How can a small protein cover a long helical surface where greasy side chains lie among charged ones? It has to bury the hydrocarbon while leaving each polar group a partner or access to water. That is the problem posed by the flagellar protein FlgN from Bacillota, here the target of a 75-residue helical minibinder.

Target sequence: MTKERIDKLIAITKKKRELLDSLLTLTNKQTLEIEKEEMDKLNYILDKKDGIIKEIDRLDLDFVNIFSQIKRDHSIEKIGELDVEVYPNLKELKEEVKEITSILASLSLIDEKNTKFIKEKLKETKLELKKVKDGKKAYKGYNPTMVGSMLIDEKK

Starting binder: DELEELLARYREAVEAFAEIVRAIERSDDDDDDDDDGLWKAIDMEGLGEAIRPILKVQFELARELTRIMKKKKKN

A model of the two together, with the target as the first chain:
Amino acid sequence: MTKERIDKLIAITKKKRELLDSLLTLTNKQTLEIEKEEMDKLNYILDKKDGIIKEIDRLDLDFVNIFSQIKRDHSIEKIGELDVEVYPNLKELKEEVKEITSILASLSLIDEKNTKFIKEKLKETKLELKKVKDGKKAYKGYNPTMVGSMLIDEKK
Amino acid sequence: DELEELLARYREAVEAFAEIVRAIERSDDDDDDDDDGLWKAIDMEGLGEAIRPILKVQFELARELTRIMKKKKKN
């Protein structure tokens, strides 16, 4: 029944909001770990974010399935075509989506900063590594034995 | 190269999110129009699909940075 299906959409949206709050918290921590160059912690945070996104994917599938049932029963294409006077719980659904949209805006801004940060660190580290390689070329020409030892390390 | 392609997909994902946010902000200026932006957000499929390109870029960049930082520490 449509009222109960809308209640399920609300419950799904509330769960998505909680997951997005967790995602936002992790994204803020990510900024700190990039600055500290704590790569193990950064990768751990990214793994946790991936797990959260997989849960959101599950909730999105549930949402789409329930919404498709409502669309079919009412011959509509958009949820806004439903009458709020007939289904007043649509007001709660709107409020929950408003909260999600606010979190998404914040998340997008912080993730853009984090991506720029990682990119800048990549550039710096590549330049430093290039300087070290140039120094090793000069040293290699003088002490070839050191190069053999480094090759063994690369095979792992 | 492949990094530039990944960054291009990332920019497209960010622009799609920004467009959704701007549509909602325009609706907030008028009580009647608030519903249009919010209903579009409700009708949007796949929040995970929209977020995933962003995370994928960060995974690739962080993985590359981790590899290079380990080489730097060995030196």

All structures and effects on binding here are computed guesses, plausible perhaps, but never measured. Each variant is built on and compared with the parent sequence, meaning the best binder so far.

## Variant 1

Problem: What does A41G+L47I do to the starting binder?

Solution: Affinity is expected to stay about the same. Gly41 gives up only a marginal contact with target Val97. Ile47, in the binder's third helix, keeps target Leu104 and adds Lys16 and Leu20, but the second helix loses target Leu90 and Phe67, perhaps offsetting this. Neither mutation is kept.

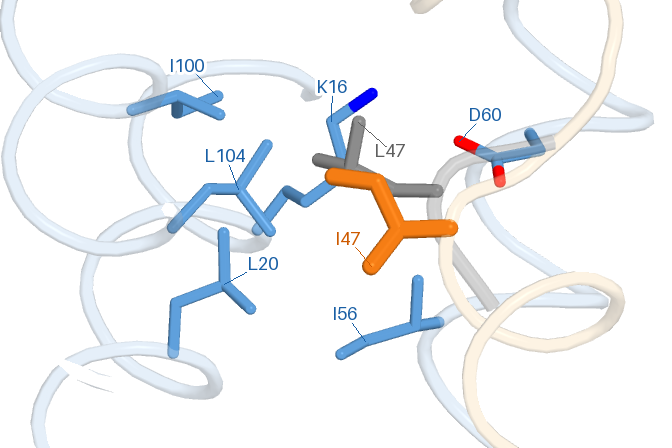
L47I near Lys16, Leu20 and Leu104, with the old side chain gray, the new one orange and target residues blue. Each close-up shows one of several predicted models, with close polar atoms joined by dashes; the text follows the consensus of the predictions, so the two can differ.

## Variant 2

Problem: How does the third helix respond to R52I+L55F+I68T?

Solution: The modelled interaction is about as strong, so the parent sequence stays. Ile52 trades a salt bridge with target Asp57 for nonpolar contact with Ile53, and the larger Phe55 also reaches target Leu23. Thr68 retains target Thr125 while exchanging Lys126 for Leu122.

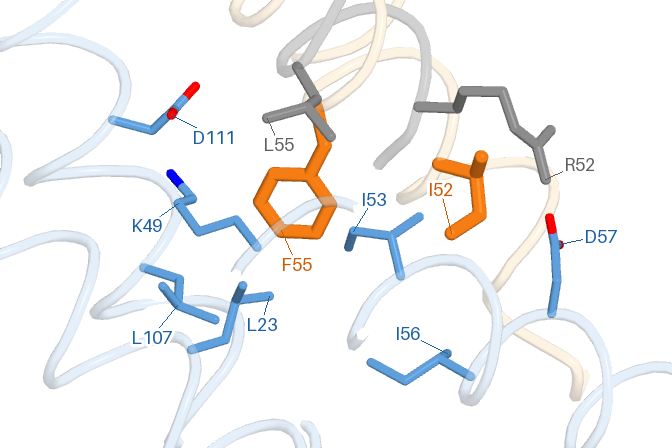
L55F and R52I near target Leu23, Ile53 and Asp57.

## Variant 3

Problem: What follows from L47R+N75I?

Solution: Predicted binding is essentially unchanged, and both mutations are dropped. Arg47 leaves target Leu104 and only grazes Val64, while the terminal Ile75 finds target Val132. A hydrophobic gain at one end of the helix may balance a loss at the other.

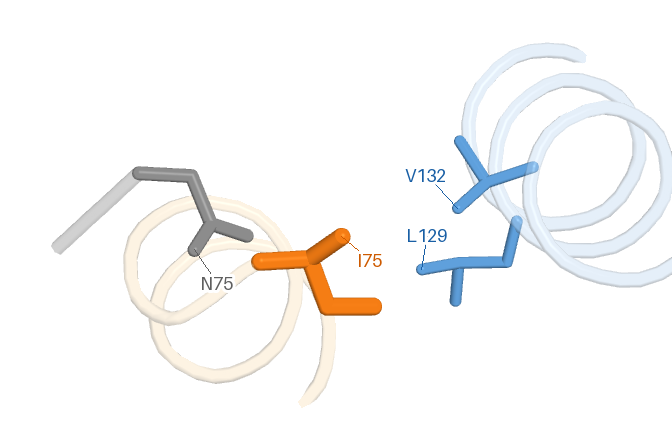
N75I near target Leu129 and Val132, with the old binder laid onto the new pose.

## Variant 4

Problem: Does E45Y+I51V+E64V change predicted binding?

Solution: Not appreciably, so the parent sequence remains. Tyr45 adds contact with target Phe63 and a backbone hydrogen bond with Lys16. Val51 and Val64 still meet target Leu104 and Leu122 respectively, as their predecessors do.

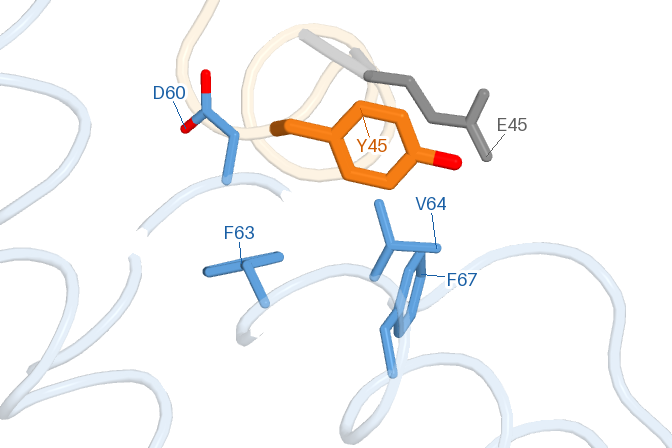
E45Y near target Phe63, Val64 and Phe67.

## Variant 5

Problem: What is the effect of D28Y+A62S+K73R?

Solution: The combination is expected to enhance affinity and becomes the parent sequence. Tyr28 lies against target Lys98, whose long hydrocarbon stem suits an aromatic ring. Ser62 stays beside target Leu46 and adds a hydrogen bond to Gln30, while Arg73 bonds to the backbone of target Glu37. Binder Tyr10 also gains hydrogen bonding to target Asp111. This variant cannot separate the contributions.

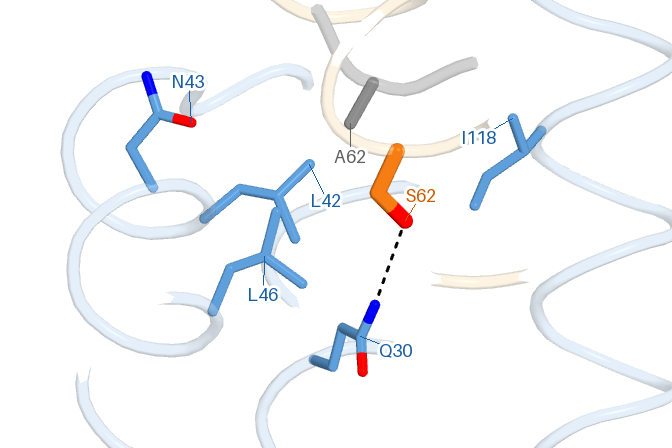
A62S near target Gln30 and Leu46.

## Variant 6

Problem: What happens when R73E reverses a charge near the binder's end?

Solution: Expected affinity holds steady, and Arg73 is retained. Glu73 loses the hydrogen bond to target Glu37 and finds no lasting partner. That bond seems dispensable, suggesting that the previous gain owes more to Tyr28 or Ser62.

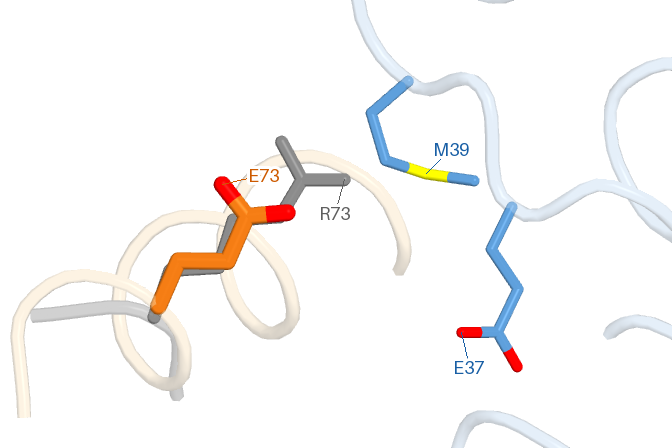
R73E near target Glu37 and Met39.

## Variant 7

Problem: How does L38E, in the second helix, fare?

Solution: It is predicted to weaken binding and is discarded. Leu38 rests against target Val97 and Lys94, whereas Glu38 holds no steady contact. The binder shifts, and its Ile42 loses target Ile79. Despite the nearby lysine, this spot appears to need hydrocarbon, probably because a carboxylate is costly to remove from water.

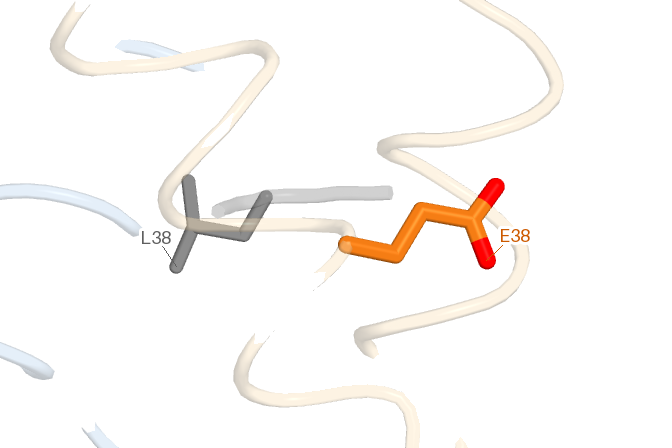
L38E, with the old binder laid onto the new pose and no target residue close enough to draw.

## Variant 8

Problem: What does Y28L+L61M+R73L bring?

Solution: This variant is expected to be a weaker binder and is set aside. Leu28 adds target Thr101, and Met61 sits more fully against target Thr115, Ile118, Lys119 and Leu122, so local packing does not explain the decline. Leu73 loses target Glu37, but so does the tolerated Glu73. One possible cause is that binder Tyr10 loses its hydrogen bonds with target Asp111 and Glu112.

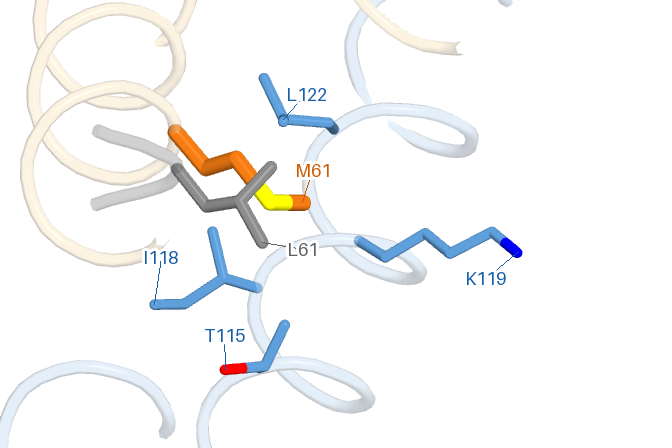
L61M near target Thr115, Ile118, Lys119 and Leu122.

## Variant 9

Problem: What comes of adding a side chain with G48D?

Solution: The modelled interaction gets stronger, and Asp48 joins the parent sequence. Glycine scarcely reaches target Lys16 and Asp60, while aspartate forms a salt bridge with the lysine. That attraction, perhaps helped by removing a flexible glycine from a helix, apparently outweighs the like charge of target Asp60.

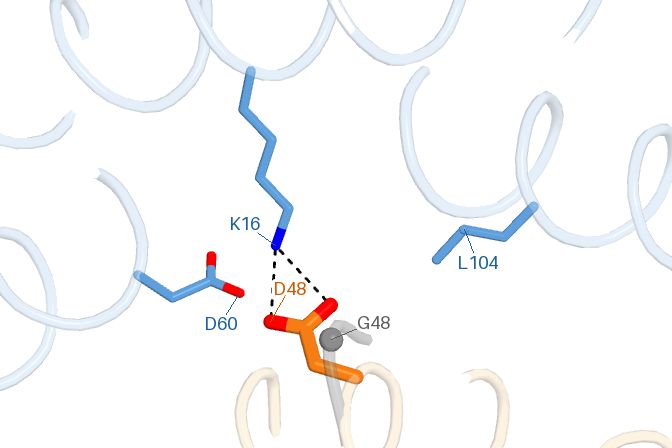
G48D near target Lys16, Asp60 and Leu104.

## Variant 10

Problem: How does the binder respond to F17L+I54R+L61E?

Solution: These mutations are expected to reduce affinity sharply and are rejected. No reliable arrangement of the complex emerges, leaving only the old contacts as clues. Phe17 covers target Leu104, Ala105 and Ser108, Ile54 meets target Asp111, and Leu61 meets target Ile118. Losing the ring while adding charges may disrupt this face or the binder's own fold.

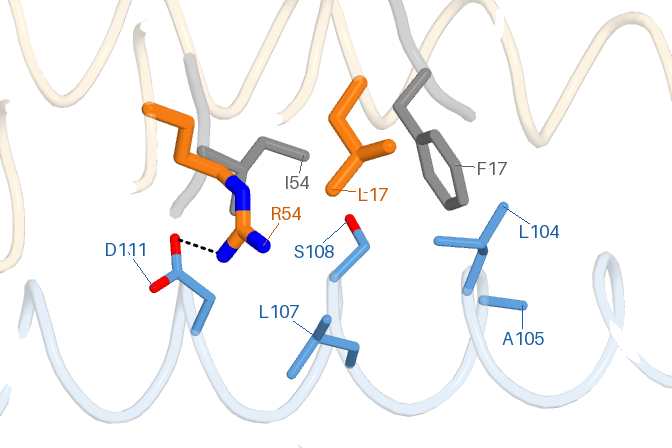
I54R and F17L near target Leu104, Ser108 and Asp111.

## Variant 11

Problem: Where does F17P+L55M+L65V lead?

Solution: Binding is predicted to weaken greatly, so the parent sequence stands. Again the binder cannot be placed with confidence. Proline removes the ring at position 17 and probably distorts the first helix. Valine may fall short of target Met39, Ile118, Lys121 and Leu122, which surround Leu65, and Met55 may alter contact with target Leu107. No single mutation can be blamed.

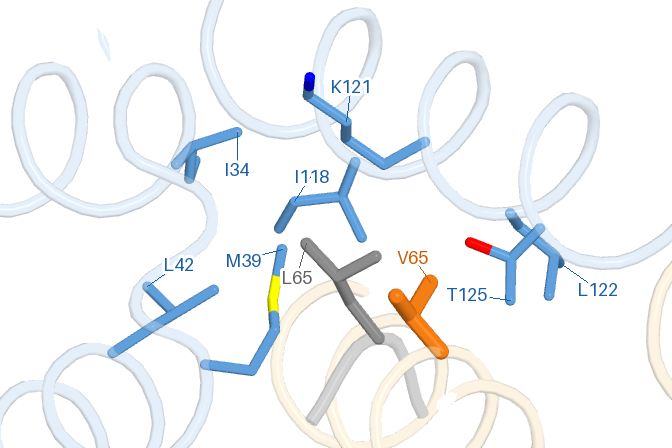
L65V near target Met39, Ile118, Lys121 and Leu122.

## Variant 12

Problem: What is the outcome of L47K+I54L?

Solution: The modelled interaction gets much weaker, and the pair is dropped. Leu47 lies against target Thr101 and Leu104, but the binder shifts and Lys47 ends up by the like-charged target Lys71. Leu54 only brushes target Asp111. Since arginine at position 47 is tolerated in variant 3, positive charge alone is an incomplete explanation; I54L or the different parent sequence may matter.

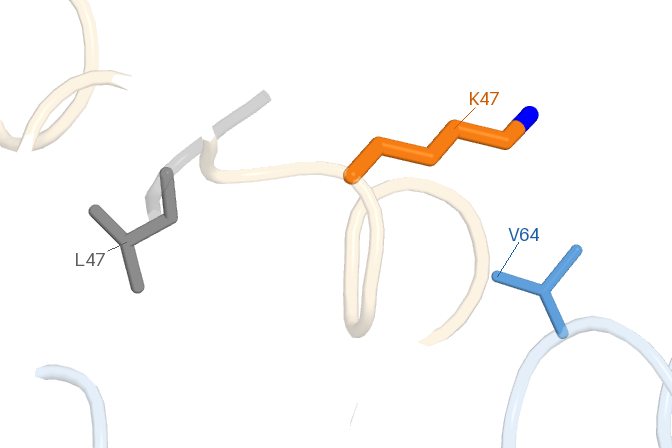
L47K near target Val64, with the old binder laid onto the new pose.

## Variant 13

Problem: What happens when Y10F+D48N removes a hydroxyl and a charge?

Solution: The pair is predicted to strengthen binding and is carried forward. Phe10 gives up tyrosine's hydrogen bonds but lies against target Asp111, Glu112 and Thr115. Asn48 keeps target Lys16 through a hydrogen bond, without setting a negative charge beside Asp60. Relief of that repulsion is a plausible cause, though neither mutation is tested alone.

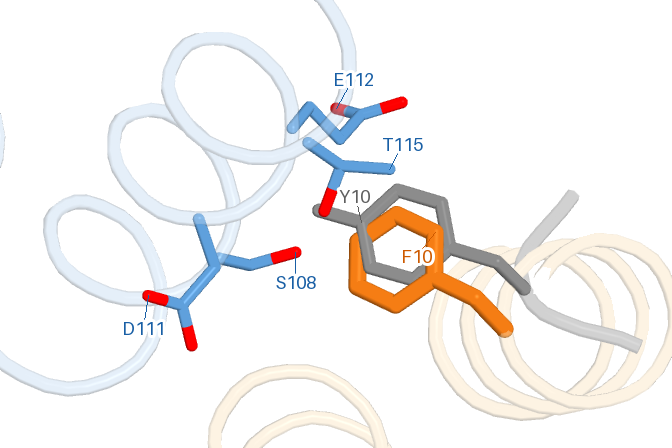
Y10F near target Asp111, Glu112 and Thr115.

## Variant 14

Problem: How do the larger side chains of I51Y+T66I fare?

Solution: The result is expected to be a stronger binder and becomes the parent sequence. Tyr51 keeps target Leu104, reaches Leu107 and hydrogen-bonds to Asp111, matching a patch where hydrocarbon borders an acid. Ile66 loses threonine's hydrogen bond to target Asn43 but still touches it, along with the greasy Met39 and Leu42. Either mutation or both may be responsible.

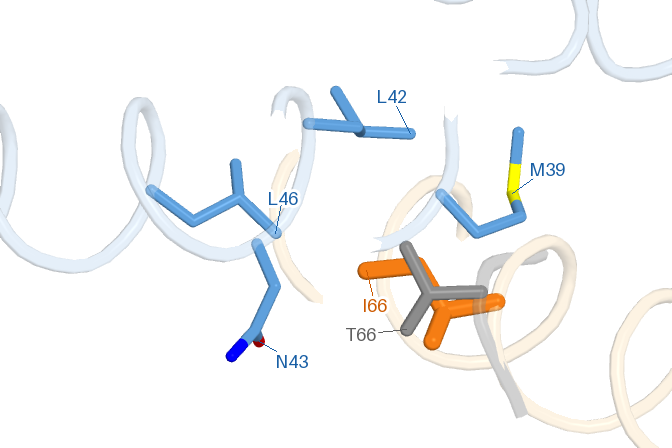
T66I near target Met39, Leu42 and Asn43.

## Variant 15

Problem: What does K56R+L65F do?

Solution: It is expected to reduce affinity and is not kept. Position 56 has no stable target contact either way. Phe65 retains leucine's partners and adds target Leu42, yet binder Val21 and Leu47 lose target Thr101, and binder Leu61 loses target Thr115. The ring may be too bulky, unseating other parts of the interface.

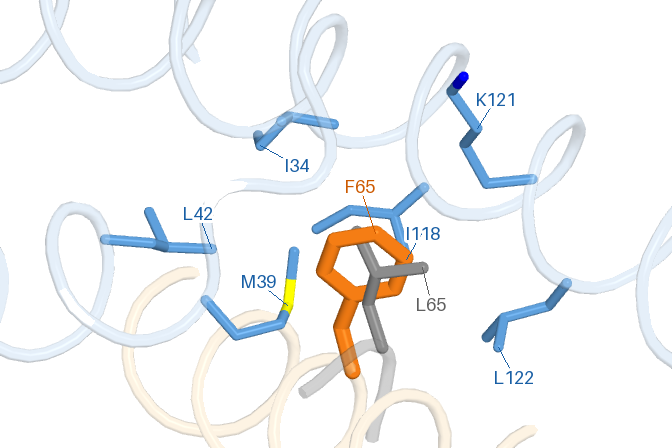
L65F near target Ile34, Met39, Leu42 and Ile118.

## Variant 16

Problem: What results from Y51F+E64D?

Solution: Predicted affinity is about level, and the parent sequence is retained. Phe51 loses the hydrogen bond to target Asp111 but keeps Leu104 and Leu107 and adds Ser108, hinting that the hydroxyl is optional. The shorter Asp64 hardly reaches target Leu122.

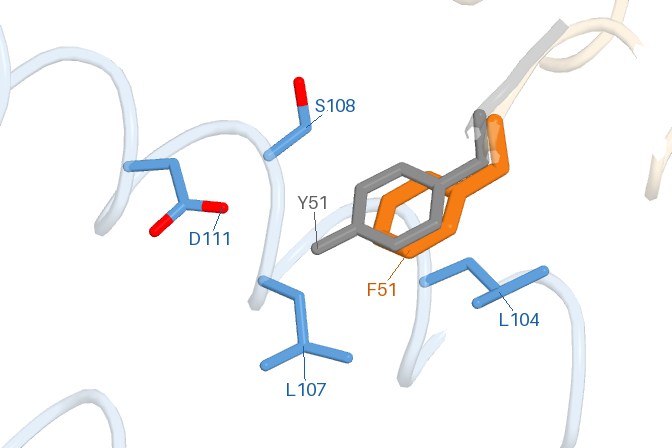
Y51F near target Leu104, Leu107, Ser108 and Asp111.

## What FlgN asks of a binder

The best design is variant 14, which carries Y10F+D28Y+G48N+I51Y+A62S+T66I+K73R and is predicted to bind far more strongly than the starting binder.

Final sequence: DELEELLARFREAVEAFAEIVRAIERSYDDDDDDDDGLWKAIDMEGLNEAYRPILKVQFELSRELIRIMKKKRKN

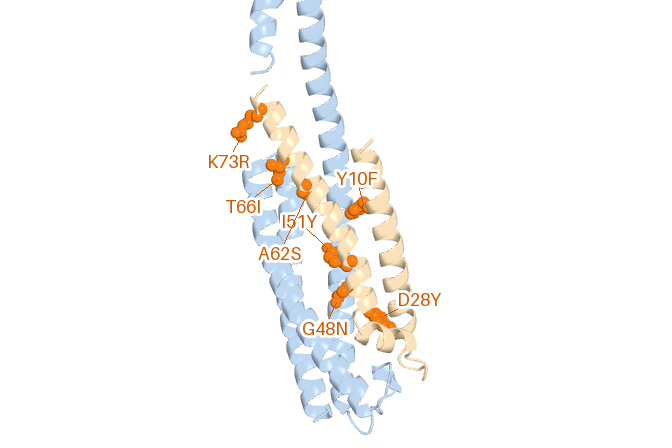
The final complex, with the target pale blue, the binder pale orange and side chains that differ from the start as orange spheres.

The predictions favor a long nonpolar face. Binder Phe17, Leu47 and Tyr51 gather around target Leu104; binder Leu38, Trp39 and Ile42 cover the region of target Ile79, Lys94 and Val97; and binder Leu65 and Ile66 meet target Met39. Aromatic rings at binder positions 10, 28 and 51 accompany predicted gains, though always alongside other mutations.

Small polar side chains are favored where a partner waits, as with Ser62 at target Gln30 and Asn48 at target Lys16, where neutrality may suit the neighboring Asp60. Binder positions 64 and 73 appear tolerant. The predictions argue against a carboxylate at position 38 and, less certainly because the mutations come in groups, against replacing Phe17, Ile54 or Leu61, or making Leu65 larger or smaller.